Designing a nanobody against a Leptonema response regulator receiver protein

The target is a response regulator receiver protein from Leptonema, possibly just one domain of it. The site on it is a patch of loops and neighbouring helices that mixes nonpolar and acidic side chains.

Target sequence: MQAKFLICDDQKIRVQEIRQFLGANPKYTIVETFTNGREVADWVKRNPGKADVLILDIIMPVMDGYAAFFEIKQADPKLKVYFVSVENSPPLVKELAAQGAVGFSPKPLDRDKFVEKIKQIVGF

Starting nanobody: QVQLQESGGGLVQSGGSLRLSCAASRNSNGYYYMGWYRQAPGNQRELVASIFFSGITIYVDSVKGRFTISRDIAENTVYLQMNSLNPEDTAVYYCKGDYREDDDYEEYWGKGTQVTVSS

Backbone model:
């Protein structure tokens, strides 16, 4: 069993943090990382089915994560999208879930809670 | 430094309308997320409406269909049009701006404007 991850966050330190948290599980592979919503949305359009989970920030340059999410769902409806963000208001979290997000973690990211939620989503 | 200044609050009768404005002191070359929050006495501050850099908007359920958030990028101003007001909308309304440029993250709040809706 293997799970393939994409990471999209404009802050390099957040990308490395998420790599480290996911990297503790040898069954997880990081396929690609991105710094804005346009990059990840375009990649998914060109590479449908090449990843299992996208870890996605919301507040980013060029294209925010909310806009990217809608394009991604059109391009690869099976890609699971998990949000991480400093913006964590209940109406936003409810909206993301209603639109099909598989999870949400607030920043700053709690390693144990994040990893536990990822295990629940992918099954390992 | 970005400073946010709200205006447009006041006293209005139930069923009335108000338009809040939030002017930022300078433009940012980064990207932003802006929102209106409110706080009634004895309650925690809550999101009312927000607008993303992309222009996508989010509303709390109790104001959907009655409130509209919008912005004028050239004037660095965000608006909240509030229609069909009822007494439950009475609160201090705060503007919030989240700006990110490169690796820097800055959060700004206005000082608030009172909205009072009488029966």
């Amino acid at each position: 069993m293997q799970a393939k991850f994409l990471i999209c966050d404009d802050q390099k330190i957040r990308v490395q943090e998420i790599r480290q948290f996911l990297g503790a599980n040898p069954k997880y592979t990081i396929v690609e990382t991105f710094t804005n919503g346009r990059e990840v949305a375009d990649w998914v359009k060109r590479n449908p089915g090449k990843a299992d989970v996208l870890i996605l920030d919301i507040i980013m340059p060029v294209m925010d994560g909310y806009a990217a999410f809608f394009e991604i769902k059109q391009a690869d409806p099976k890609l699971k999208v998990y949000f991480v963000s400093v913006e964590n208001s209940p109406p936003l979290v409810k909206e993301l879930a209603a639109q099909g997000a598989v999870g949400f973690s607030p920043k700053p990211l709690d390693r144990d809670k994040f990893v536990e939620k990822i295990k629940q989503i992918v099954g390992f | 430094q970005v400073q946010l200044q709200e205006s447009g609050g006041g006293l209005v009768q139930s069923g009335g309308s108000l338009r809040l404005s939030c002017a930022a002191s300078r433009n940012s070359n980064g990207y932003y997320y802006m929102g209106w929050y409110r706080q009634a006495p004895g309650n925690q501050r809550e999101l009312v409406a927000s607008i993303f850099f992309s222009g996508i908007t989010i509303y709390v359920d109790s104001v959907k269909g009655r409130f509209t958030i919008s912005r004028d990028i050239a004037e660095n101003t965000v608006y909240l049009q509030m229609n069909s007001l009822n007494p439950e909308d009475t609160a201090v309304y705060y503007c919030k701006g989240d700006y990110r440029e490169d690796d820097d993250y800055e959060e700004y709040w206005g000082k608030g404007t009172q909205v009072t809706v009488s029966s």

Residues are numbered sequentially along each chain, not by an antibody scheme. At the outset, the binder's CDR1 loop lies against target I59, M60 and P61, CDR2 covers target D64, Y66 and L92, and CDR3 reaches target D10 and E87. All structures and binding effects here are model predictions, and experiments might show something different. Each step starts from the running best, initially this nanobody.

1. Binder F52 rests against target I58, D64, Y66 and L92. What does F52→S do to binding? It is predicted to impair it, so the starting design stays. The variant has no reliable modelled position on the target, but a small polar serine probably cannot fill the space the ring leaves.

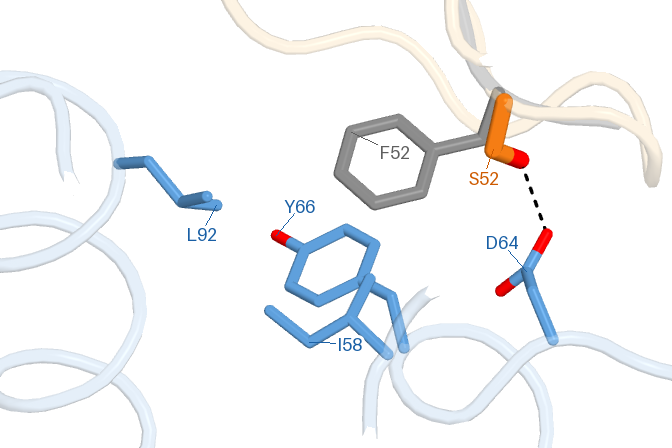
F52→S beside target I58, D64, Y66 and L92, with the old side chain gray, the new one orange and target residues blue. Dashes in these pictures mark polar contacts in a single prediction; only those that persist from model to model count as bonds in the text.

2. Binder Y31 hydrogen-bonds to target D10 and lies on target I59, M60 and P61, while binder F52 sits by target Y66 and L92. After Y31→G and F52→W, does the binder attach better? No, it is predicted to attach less well, and both mutations are dropped. Its placement is uncertain; losing one ring, enlarging the other, or both could be responsible.

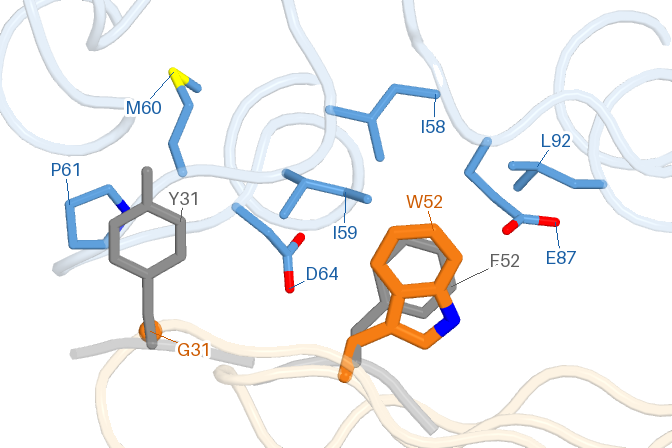
Y31→G and F52→W, with target I58 to P61, D64, E87 and L92.

3. Binder Y31 shares target D10 with binder R100, which forms a salt bridge to it and touches target Q11. True or false: Y31→K with R100→Q makes a weaker binder? True, predicted binding weakens, and neither is kept. The new contacts cannot be trusted, though neutral glutamine cannot form a salt bridge and lysine lacks tyrosine's flat face.

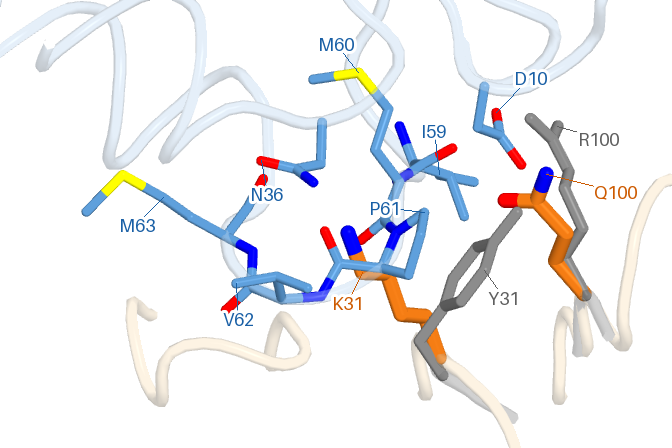
Y31→K and R100→Q laid onto the earlier design's pose, near target D10 and I59 to M63.

4. Binder Y33 touches target I59 and hydrogen-bonds to target E87, and binder F53 leans on target V62. Could Y33→R with F53→L boost affinity? No, modelled binding falls, so the running best stands. Arginine might seem to suit the acidic target E87, but no dependable complex emerges to show such a pairing or explain the loss.

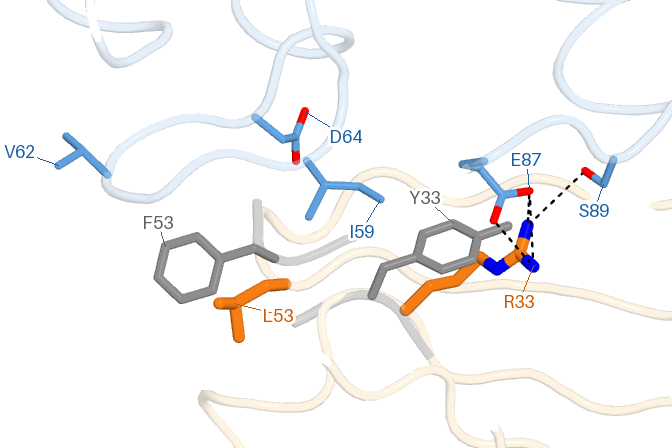
Y33→R and F53→L, with target I59, V62, D64, E87 and S89.

5. Binder I58 nestles among target Y66, P91, L92 and E95, and binder R100 pairs with target D10. What do I58→K and R100→K do together? They impair predicted binding and are set aside. The pose is unresolved. Putting a charge into the largely nonpolar surroundings of binder position 58 is a plausible cost, but this step does not separate the mutations.

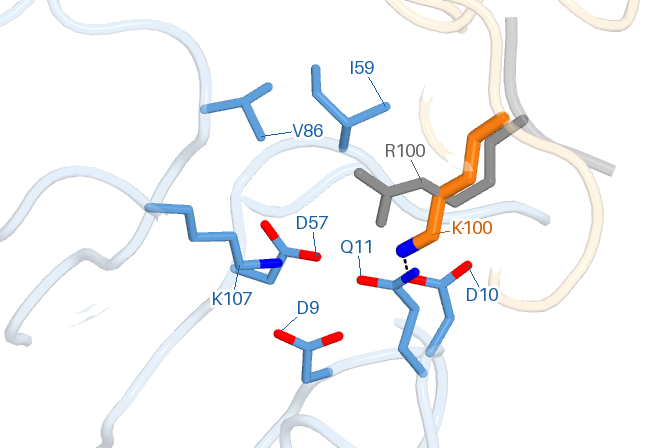
R100→K among target residues including D9, D10, Q11, D57 and I59.

6. Binder Y33 meets target I59 and E87, and binder F53 meets target V62. Does the binder attach better after Y33→F and F53→V? No, it is predicted to attach about as before, and the running best is unchanged. The tyrosine hydroxyl and the ring at binder position 53 may be dispensable, a tentative reading because the variant's placement is doubtful.

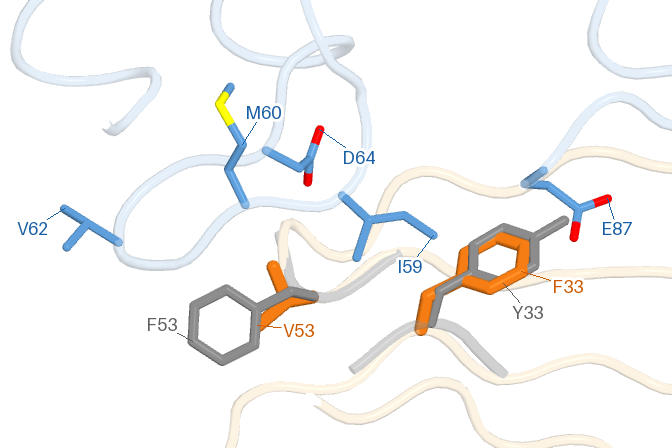
Y33→F and F53→V, with target I59, M60, V62, D64 and E87.

7. Neither binder Y32 nor binder D102 keeps a steady hold on the target. True or false: Y32→L with D102→E weakens the binder? False, it becomes stronger in the prediction, and both mutations enter the running best. Binder L32 now settles against target I59, M60 and P61, while binder E102 still makes no lasting contact. Leucine's fit to this nonpolar loop is the likelier explanation, although it is not tested alone.

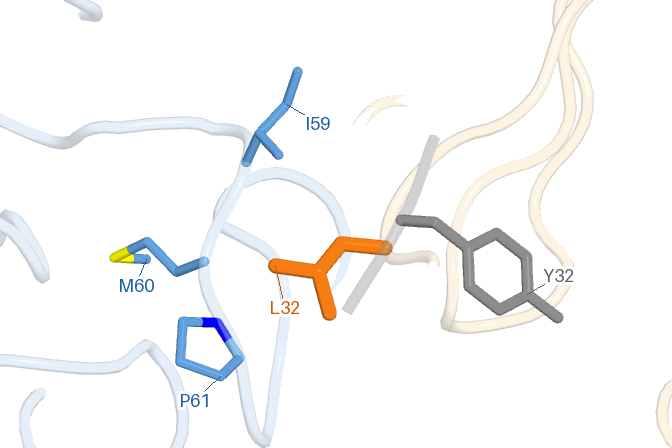
Y32→L beside target I59, M60 and P61.

8. Binder I56 lies against target Y66 and A67, and binder R100 retains its salt bridge to target D10. Could I56→T with R100→K boost affinity? Yes, computed binding improves, and both are carried forward. Binder T56 touches only target Y66, and binder F52 loses target L92. Binder K100 keeps the salt bridge and adds a hydrogen bond to the backbone of target I59. Either mutation may help, and the result suggests that I58→K is the trouble in step 5.

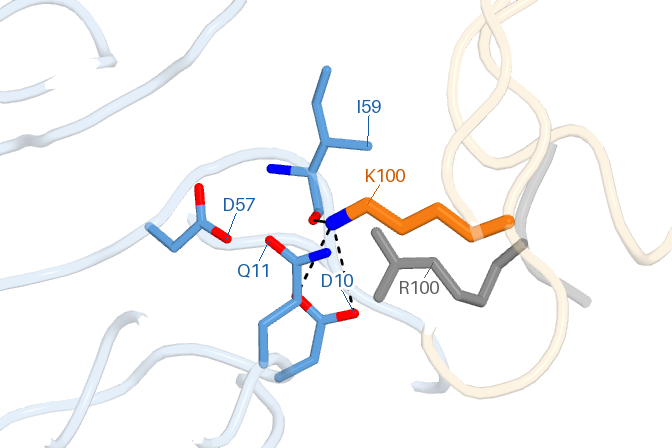
R100→K with target D10, Q11, D57 and I59.

9. Binder S54 hydrogen-bonds to target D64, while binder K100 holds target D10 and the backbone of target I59. How do S54→Y and K100→Q affect binding? They are predicted to impair it and are discarded. Binder Y54 reaches target P61 and V62, bonding to the latter's backbone, and binder T56 gains a hydrogen bond to target D64. Binder Q100, however, only grazes its partners. The gains apparently fail to repay the lost salt bridge and serine hydrogen bond.

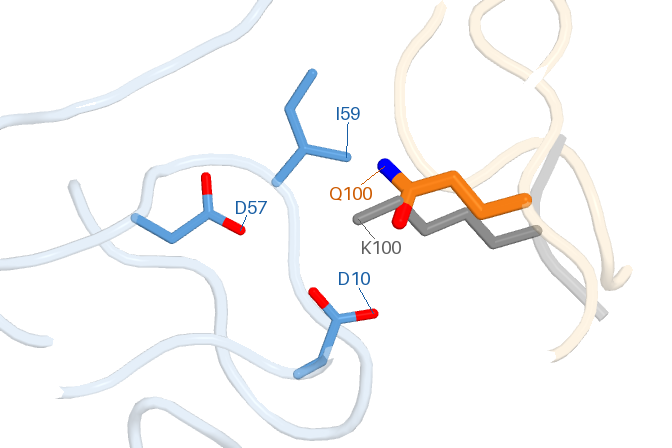
K100→Q with target D10, D57 and I59.

10. Binder Y33 covers target I59 and E87, while binder Y59 just brushes target P91. After Y33→N and Y59→I, does the binder attach better? No, it is expected to attach less well, so both tyrosines stay. Binder N33 keeps target I59 but misses E87, and the new isoleucine has no steady partner. Binder K100 loses its backbone hydrogen bond, and binder D61 approaches the similarly charged target E95. Reduced packing and charge repulsion may both contribute.

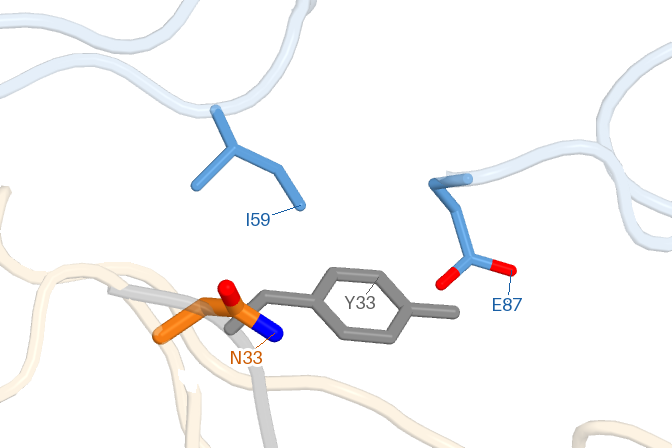
Y33→N with target I59 and E87.

11. Binder I58 still contacts target Y66, P91, L92 and E95. True or false: I58→F makes a weaker binder? False, predicted binding becomes far stronger, and this variant is the new running best. The ring meets the same four residues, probably filling the space more fully and offering a broad face to the target's tyrosine and proline. Elsewhere, binder F52 gains target I59, binder T56 hydrogen-bonds to target D64, and binder K100 bonds to the backbone of target D10. Binder L32 and L47 each give up some packing, but binder D98 no longer sits close to the like charge of target E87.

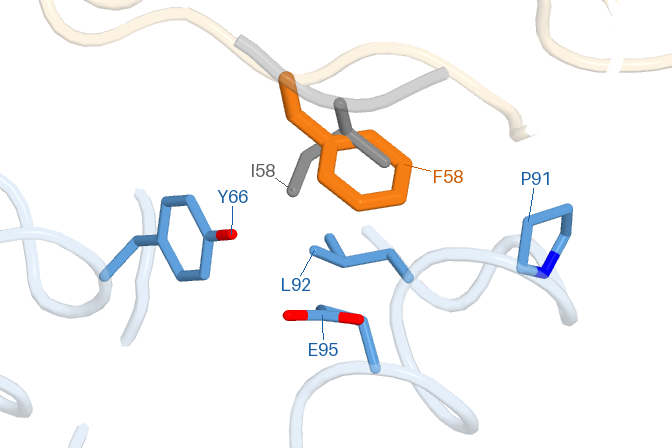
I58→F among target Y66, P91, L92 and E95.

12. Binder D98 only skims target I59, as binder D104 does target Q11. Could D98→T with D104→Y boost affinity? No, modelled binding drops, and neither is retained. Binder T98 presses on target I59, while binder Y104 remains peripheral. Despite some added packing, binder F52 loses target I59, and the hydrogen bonds gained in step 11 disappear, which may explain the decline.

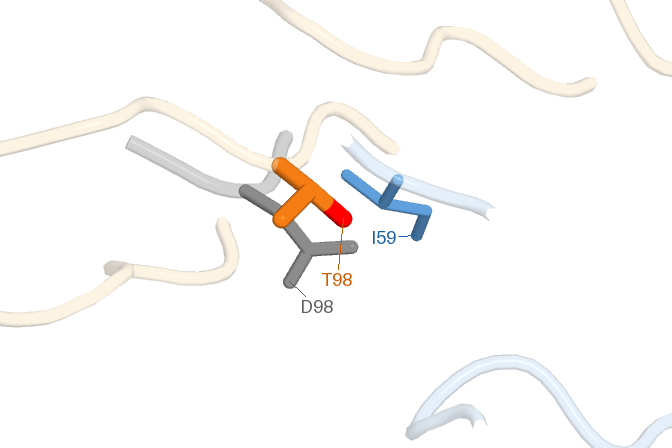
D98→T beside target I59.

13. Binder D98 again starts with only a glancing contact to target I59. What does D98→T do alone? It impairs predicted binding, so the aspartate stays. Binder T98 and L32 now lie against target I59, while binder F52 shifts from it to target Y66 and L92. Binder F58 loses target Y66, and binder T56 loses its hydrogen bond to target D64. The branched threonine seems to win a local contact by unsettling CDR2.

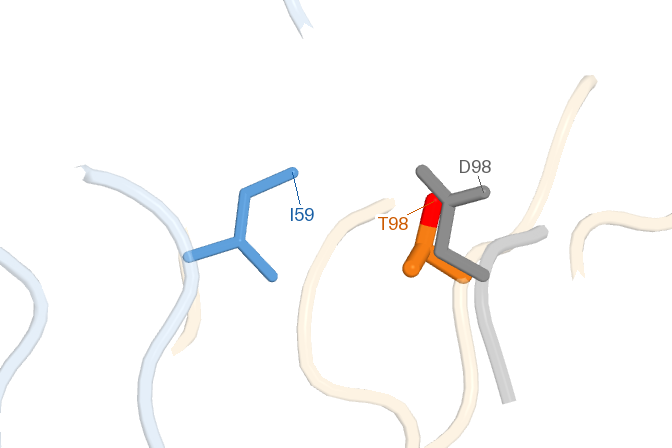
The single mutation D98→T, with target I59.

14. Binder K100 grips target D10 through a salt bridge and a backbone hydrogen bond. Binder Y105 lies across target D10, Q11 and I59, hydrogen-bonding to the first and to the backbone of the last. Does the binder attach better after K100→Y and Y105→M? No, it is predicted to attach far less well, and the pair is rejected. Binder Y100 hardly reaches target D10, binder M105 touches only target I59, and binder D103 lets go of target Q11. Removing both the charge and the well-placed hydroxyl probably dismantles this polar network, though each mutation's share is unknown.

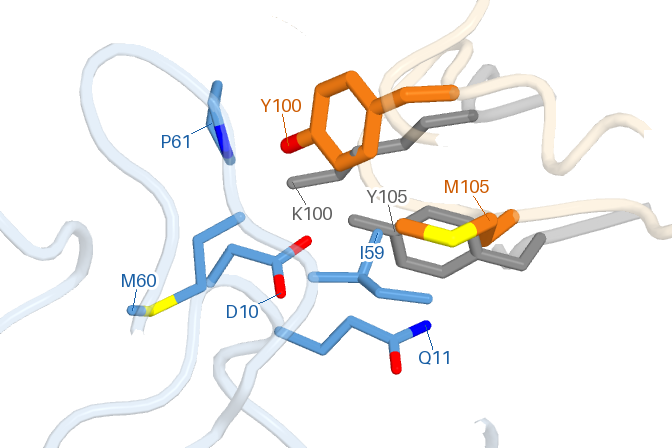
K100→Y and Y105→M, with target D10, Q11, I59, M60 and P61.

15. Binder D104 sits at the fringe of the interface by target Q11. True or false: D104→Y alone weakens the binder? False, its computed binding barely shifts, and the running best remains. The tyrosine makes the same faint contact, so its bulk seems to go unused. This fits D98→T being the harmful mutation in step 12.

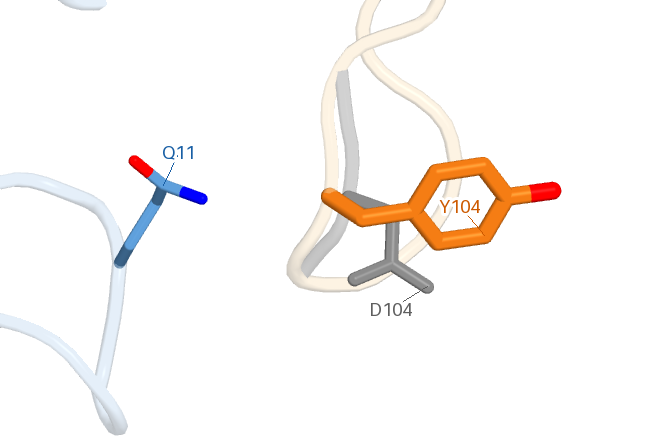
D104→Y beside target Q11.

16. Binder L32 rests on target M60 and P61. Could L32→F boost affinity? No, predicted binding falls sharply, and leucine is kept. Binder F32 holds target P61 but loses M60. As in step 13, binder F52 moves from target I59 to Y66 and L92, binder F58 leaves target Y66, and binder T56 loses its bond to target D64. The rigid ring probably fits this loop poorly and shifts the wider interface.

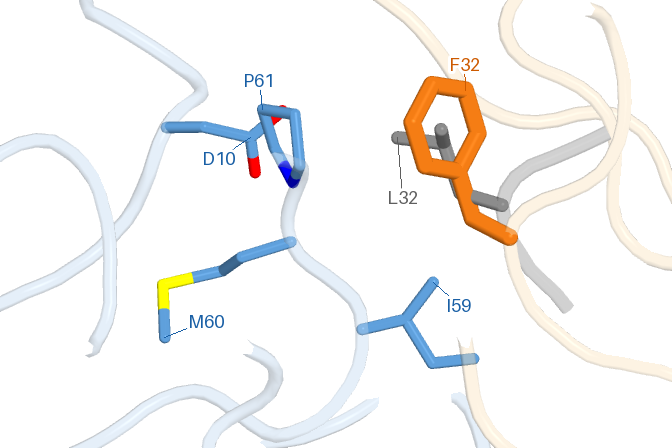
L32→F with target D10, I59, M60 and P61.

The overall best is the design from step 11, carrying Y32→L, I56→T, I58→F, R100→K and D102→E. It is predicted to bind far better than the start, with a confidently modelled interface.

Final sequence: QVQLQESGGGLVQSGGSLRLSCAASRNSNGYLYMGWYRQAPGNQRELVASIFFSGTTFYVDSVKGRFTISRDIAENTVYLQMNSLNPEDTAVYYCKGDYKEEDDYEEYWGKGTQVTVSS

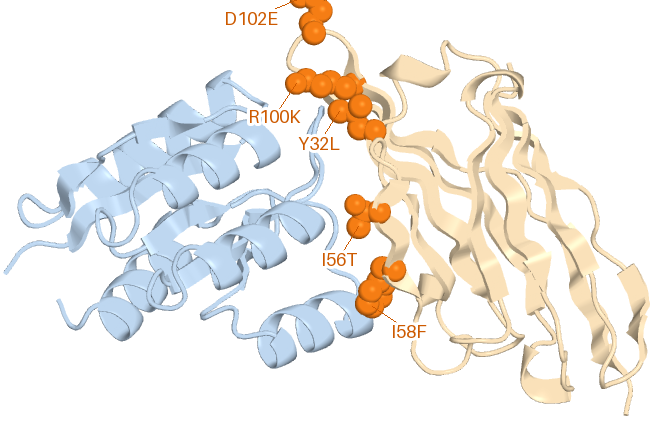
The whole final complex, with the target pale blue, the binder pale orange and side chains that differ from the start as orange spheres.

For this target, the predictions favor nonpolar side chains matched in shape to each patch. Binder position 58 prefers phenylalanine against target Y66, P91, L92 and E95, whereas binder position 32 prefers leucine to an aromatic ring against target M60 and P61. Between them, the rings of binder Y33 and F52 cover target I59.

The predictions also favor polar partners for the target's acids. Binder K100 and Y105 engage target D10, the small hydroxyl-bearing binder S54 and T56 bond to target D64, and binder Y37 and K96 meet target E87. Binder D103 adds hydrogen bonds along target Q11 to I13, while binder positions 102 and 104 appear peripheral.

The changes to avoid, by these predictions, are serine at binder position 52, phenylalanine at 32, threonine at 98 and, less certainly, a charge at 58 or loss of the positive charge at 100. A new contact seems worthwhile only when the surrounding packing and hydrogen bonds largely survive it.